# Shaping a minibinder against RNA polymerase subunit sigma-24

The starting design is a helical minibinder of 90 residues, modelled against the bacterial RNA polymerase subunit sigma-24. All structures and binding outcomes here come from computation, not measurement.

Target sequence: MQDLTDKELMLKYQQGDTAVMNELLRRYKNPVYHFVLRLSQDAAFAQDIAQEVFVRIHTHRAYYKPCGKFSTWLFSIAHNLCISHLRKKKWHVLWPRSKEDPDKLVEFESSELSPKDVAENNDFSAVLKRCIQGLPFLQKEALILREYQNLDYGEISKILKKSLGAVKTLIHRARLNLKQKLLPHFKEIAGGYDE

Starting binder: MDEEEIRRIVRELIEELEDEGEIQVEEILLSETIEQGRETLASIVALLLKILFEKGYPPKTAEEHRTLTRIITNVIFEILKEMAEEEEKQ

Structure prediction before any mutation:
Amino acid sequence: MQDLTDKELMLKYQQGDTAVMNELLRRYKNPVYHFVLRLSQDAAFAQDIAQEVFVRIHTHRAYYKPCGKFSTWLFSIAHNLCISHLRKKKWHVLWPRSKEDPDKLVEFESSELSPKDVAENNDFSAVLKRCIQGLPFLQKEALILREYQNLDYGEISKILKKSLGAVKTLIHRARLNLKQKLLPHFKEIAGGYDE
Amino acid sequence: MDEEEIRRIVRELIEELEDEGEIQVEEILLSETIEQGRETLASIVALLLKILFEKGYPPKTAEEHRTLTRIITNVIFEILKEMAEEEEKQ
């Protein structure tokens, strides 16, 4: 099984070879876990989503079509599960006031306190991780799919269900935001005074 | 002045801006905190008001400004509601 392509594995799986799941887990359990971990920085959530992804691969194996990369289908499942959990948590809180008086949800009070007492590590890897975490969710997800999974813009467009133009803009903005956040640290690490 | 026409224009603007990647209404629900979601909402509303002003719909009174804000906010919430309900059907 180690010499079979992902498509060949999935065709065998559709034909009833349940041992294929062991090889899919060996190939993709860690990549899926780390994809969700990079998005959420929540190891328990990443473990739960990764397990559910493979449950979904099993229950939906009859619907697999070998007309694109398996990884595009895999990360589409991971994306949908992440979005489903995030939307459910926020939907109820944001909605109740708008039914009675929609204008009340446009009122803004500026007295938010966010925890800032996170010890900073000047190691470049830790700085990069924090900067990526600060990106808006869809910018962060598009960047991670592009940089860590090496998917092209068309594949990312399918995973995110966004137009190709939107994907290009999301990644462009992610890179600009990341560059701006990293620039002070790059000057410090390199000792350079030129930008 | 026609509320139904303005609602149509606002929906068209949102579609165009999302296709270009200028806004993502979905980010309101995907932010880490409720406050960040409200800030995203405010930013989108402000942008749409600015574009409507440039397209020849400047609010001449505080009442018109509030009316445009209400219409924009309602359209955004309809879109967010559709997203949440589509997910439940899947």

The binder's second helix sits at the heart of the interface. Its E27 hydrogen-bonds to the backbone of target F137 and L138, its E26 forms salt bridges with target R87 and K162, and its L30 rests among hydrophobic side chains. Just before that helix, binder E22 pairs with target R173, while the fourth helix lies along target W91, W95 and V106.

## L30Y and I34E

What happens when binder L30 becomes tyrosine and I34 becomes glutamate? The variant ranks higher and becomes the baseline, the design on which further swaps are made.

Y30 keeps leucine's contacts with target I83, L86, F137 and L138 and adds a hydrogen bond to target R87. A ring tipped with a hydroxyl plausibly suits this greasy patch with a polar rim. E34 trades contact with target V93 for a brush with K90, and neither swap can claim the gain alone.

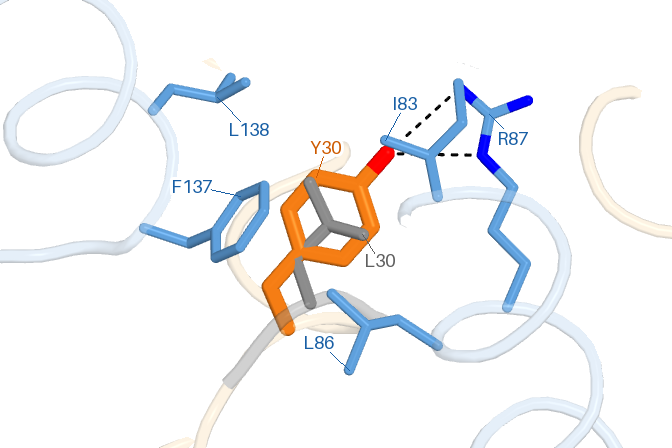
L30Y among target I83, L86, R87, F137 and L138, with the old side chain gray, the new one orange and target residues blue. In every panel, a dashed line is a polar contact in that particular model; only those that persist from model to model count as bonds in the text.

## L80I and K81R

Do conservative swaps on the binder's fourth helix matter? Predicted affinity is about the same, so the baseline stays. I80 meets target W91 more fully than leucine does, and R81 lies against that ring much as lysine does. The local chemistry hardly changes.

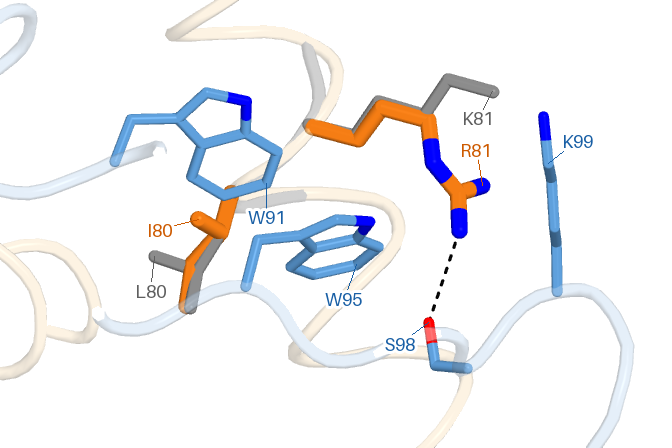
K81R and L80I near target W91, W95, S98 and K99, with the old binder laid onto the new pose.

## G37A

What does adding a methyl group to the binder's third helix do? By the model, the variant is more likely to bind, and A37 is kept.

Glycine has no stable contact here, while alanine grazes target L94. Elsewhere, binder K81 leaves target W91. These contacts explain little, and alanine may instead help by favoring a helix.

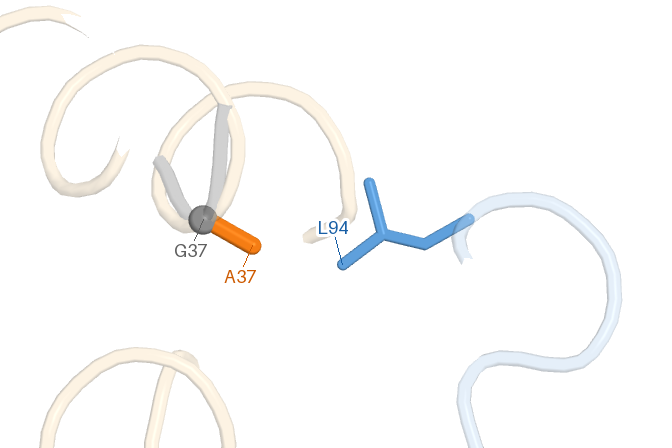
G37A beside target L94, with the old binder laid onto the new pose.

## E27D, E34K and F77W

How do a shorter acid, a reversed charge and a larger ring fare together? They rank far lower and are dropped.

Binder D27 keeps the hydrogen bond to the target's L138 backbone but loses its hold on F137. K34 only skims target V93, and W77 lies against target W91, W95 and K99 in place of L94. The loss at F137 may matter, but no swap is isolated.

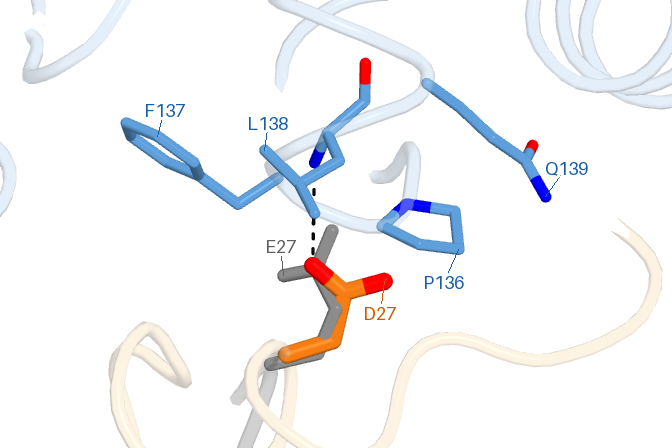
E27D beside target P136, F137, L138 and Q139.

## E27D, E34I and T69I

And if E27D comes with isoleucines at binder positions 34 and 69? Predicted affinity is far lower, and the baseline stands.

D27 holds the backbone hydrogen bonds this time, though it no longer nestles against target F137. I34 reaches target F108, and I69, like threonine, brushes target D103. The binder also shifts, so the cost may lie in the overall fit.

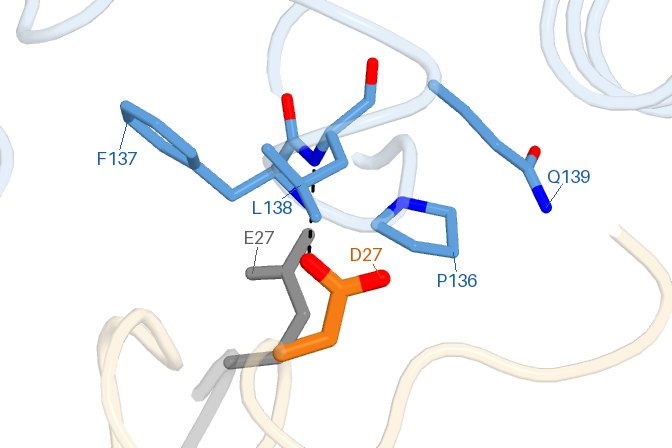
E27D with target P136, F137, L138 and Q139.

## E27H, L41F and E87R

What follows when binder acids give way to histidine and arginine, and L41 becomes aromatic? The variant ranks far lower and is discarded.

The model cannot place it reliably, so there are no new contacts to read. Histidine presumably cannot match the way binder E27 grips the target backbone, and E87R puts a positive charge where a salt bridge to target R87 was.

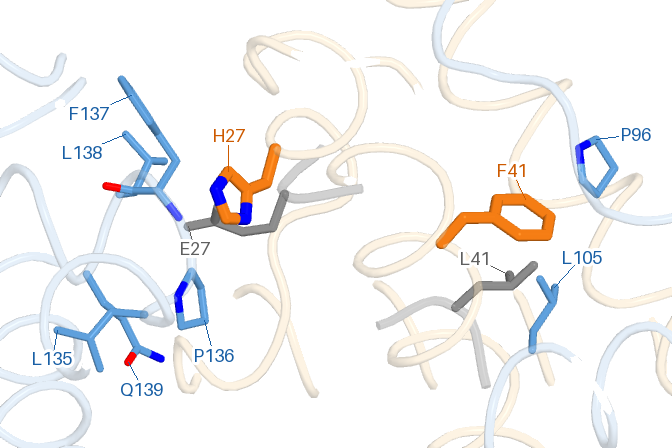
E27H and L41F with target P96, L105 and the stretch from L135 to Q139.

## Q24A and L80Y

Suppose binder Q24 shrinks while L80 grows: which way does the prediction move? Binding becomes far less likely, by the model, and neither swap is kept.

A24 loses the hydrogen bond to target K162 and most of the contact with L138. Y80 gains a hydrogen bond to the target's W91 backbone and leans on W95. The binder shifts, gaining contact with target L105 but losing, among others, the salt bridge from its E26 to target R87. Either swap could drive that move.

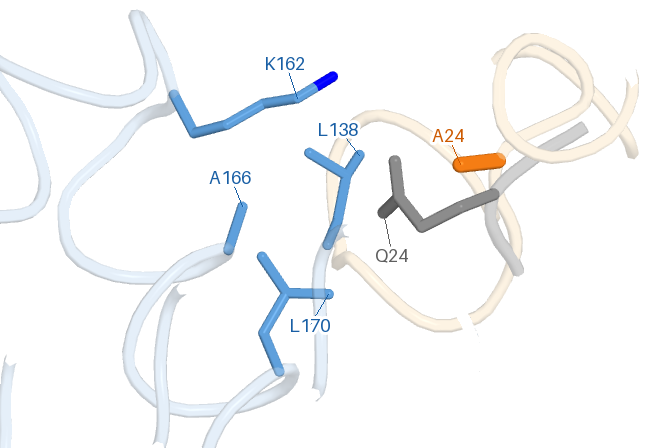
Q24A near target L138, K162, A166 and L170.

## E27I and S43Y

What about isoleucine at binder position 27, with tyrosine at 43? This pair ranks far lower, leaving the baseline in place.

No dependable binding arrangement emerges. Isoleucine's side chain cannot hydrogen-bond to the backbone of target F137 and L138, a likely cost. Tyrosine may also crowd a spot where serine has no lasting target contact.

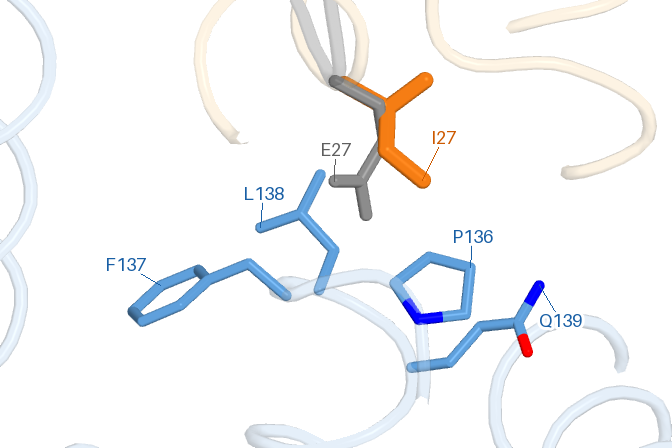
E27I near target P136, F137, L138 and Q139, with the variant laid onto the earlier design's pose.

## E32Q

Does removing a charge from a binder loop change anything? The rank is essentially unchanged, and the swap is not adopted. E32 has no regular partner, and Q32 only brushes target K90 and Q133, so little seems won or lost.

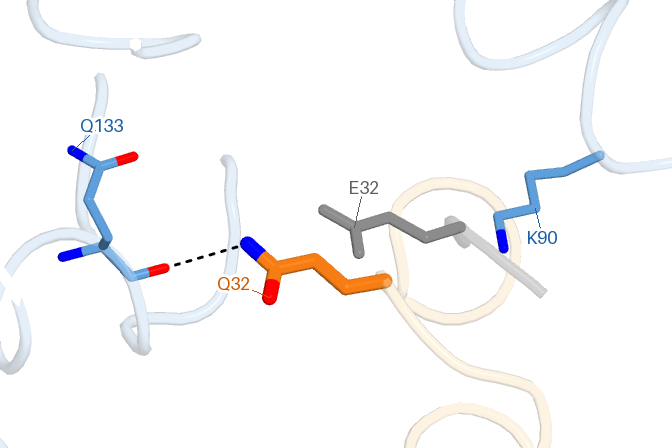
E32Q near target K90 and Q133.

## E27D

What does shortening binder E27 do by itself? Predicted affinity is lower, so the baseline keeps glutamate.

Aspartate makes the same contacts with target P136, F137 and L138, but the binder shifts. It gains contact with target V93, L94 and D103, while its D19 loses a backbone hydrogen bond to target A166 and its E87 no longer rests against target S84. The shorter side chain may pull the binder out of position to reach the same partners.

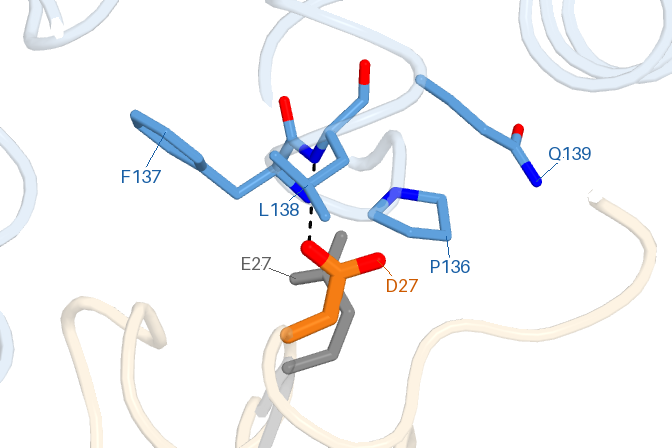
E27D against target P136, F137, L138 and Q139.

## E22Q, E26Y and R38E

What if the binder gives up acids at 22 and 26 and gains one at 38? The variant is far less likely to bind, by the model, and is set aside.

Its placement is uncertain. In the baseline, binder E22 pairs with target R173, and E26 with target R87 and K162. Neutral side chains cannot form those salt bridges, a plausible cost, though R38E on the third helix may contribute too.

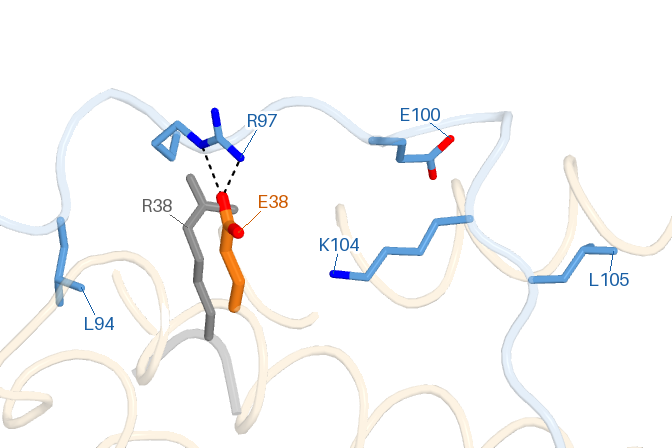
R38E near target L94, R97, E100, K104 and L105.

## E27D, E32Q and H65R

How do E27D and E32Q behave when joined by H65R on the fourth helix? The variant ranks higher, and all three enter the baseline.

Binder D27 retains the backbone hydrogen bonds, Q32 now bonds to the backbone of target S40, and R65 forms a salt bridge with target E109, whereas histidine has no regular partner. These gains apparently outweigh the loss of binder D19's hydrogen bonds and of E26's bridge to target R87. Since E27D alone ranks lower and E32Q alone is neutral, the benefit may come from R65 or from the combination.

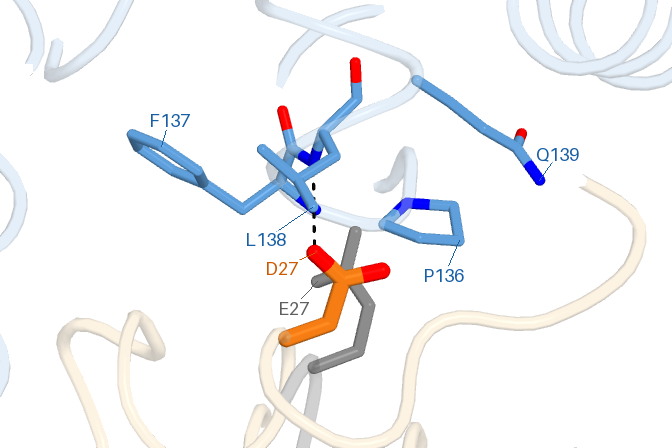
E27D alongside target P136, F137, L138 and Q139.

## D19M, E20Y and L80Q

What comes of replacing two acids on the binder's first helix and making position 80 polar? Predicted affinity is far lower, and the baseline holds.

M19 grazes target S163 and A166 as aspartate does, Y20 keeps the backbone hydrogen bond to target T169, and Q80, like leucine, finds no lasting partner. Binder R66 even gains contact with target D103. The contacts do not explain this drop.

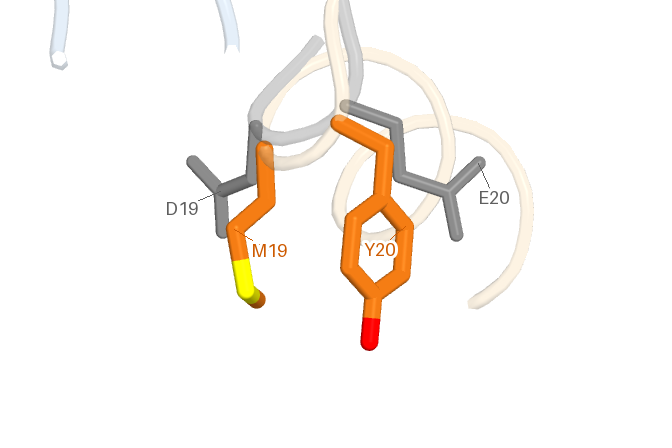
E20Y and D19M, with no target residue close enough to be drawn.

## Q32H and R38E

Where does the binder land with histidine at 32 and glutamate at 38? It ranks far lower, so both swaps are dropped.

H32 loses glutamine's hydrogen bond to the target's S40 backbone. E38, unlike arginine, pairs with target R97 and meets F108, and several earlier polar contacts return. Losing the S40 bond may outweigh these gains, or the charge reversal may carry its own cost: both variants containing R38E fall sharply.

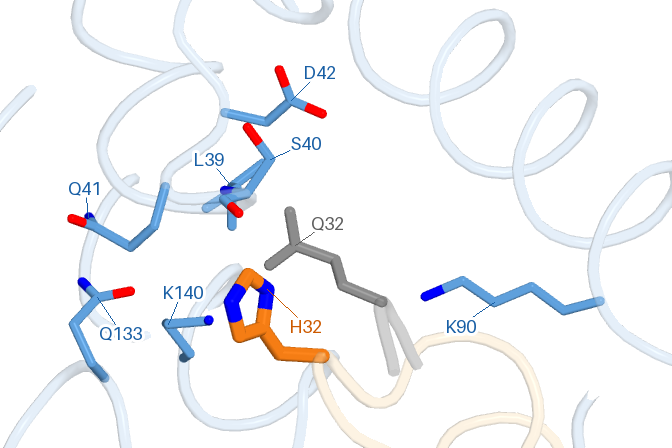
Q32H near target L39, S40, Q41, D42, K90, Q133 and K140.

## T40D, F53Y and T73I

What do swaps at three binder positions without stable target contacts bring? By the model, binding is more likely, and all three are kept.

I73, on the fourth helix, settles against target P102 and V106, a nonpolar surface that probably suits isoleucine better than threonine. On the third helix, D40 skims target P136 and Y53 stays unengaged. Binder Y30 and Q36 also gain hydrogen bonds to target R87 and G134, respectively. The credit cannot be divided.

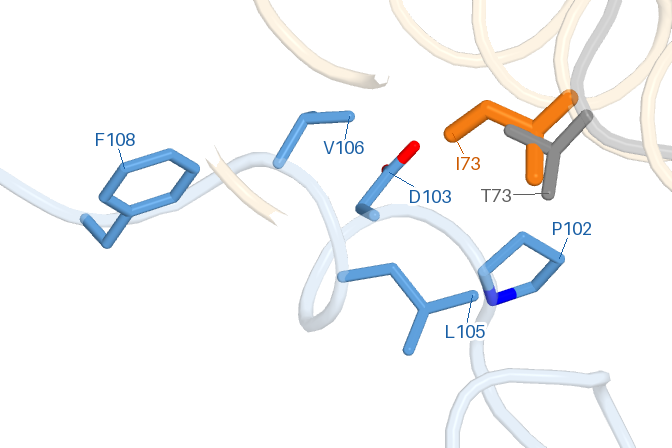
T73I beside target P102, D103, L105, V106 and F108.

## Q24F and L49R

How does a ring at binder loop position 24 fare with arginine on the third helix? Predicted affinity is higher, and both swaps join the baseline.

F24 gives up the hydrogen bond to target K162 but lies against L138, K162 and L170, whose hydrocarbon portions plausibly welcome a ring. R49 forms a salt bridge with target D103, whereas leucine has no consistent partner. Either swap, or both, could be responsible.

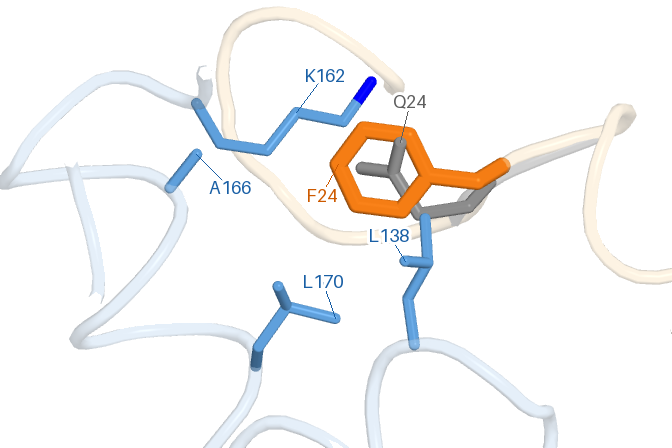
Q24F among target L138, K162, A166 and L170.

## What this target wants

The best design carries Q24F, E27D, L30Y, E32Q, I34E, G37A, T40D, L49R, F53Y, H65R and T73I. It ranks far higher than the start, with a confidently predicted interface.

Final binder: MDEEEIRRIVRELIEELEDEGEIFVEDILYSQTEEQAREDLASIVALLRKILYEKGYPPKTAEERRTLTRIIINVIFEILKEMAEEEEKQ

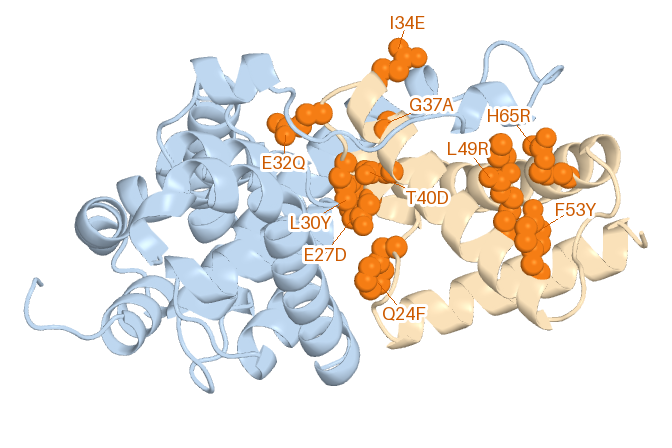
The final complex, with the target pale blue, the binder pale orange and side chains that differ from the start as orange spheres.

The predictions favor acids at binder positions 22 and 26, facing target R173 and K162, and another at 27 to hold the backbone of target F137 and L138. Glutamate outranks aspartate there as a lone swap, though aspartate serves in the best combination. Nearby, they favor aromatic rings at 24 and 30 on hydrophobic patches, and glutamine at 32 reaching target S40.

Farther along the binder, they favor alanine at 37, nonpolar side chains at 73 and 77 against the target's stretch from L94 to V106, and arginines at 49 and 65, both finally paired with target D103. Only G37A improves the rank as an isolated swap, so the other preferences are inferred from combinations and contacts.

With that same caution, the predictions argue against removing the acids at binder positions 19, 20, 22, 26 or 27, shrinking 24 to alanine, placing histidine at 32, reversing the charge at 38 or 87, and putting tyrosine or glutamine at 80.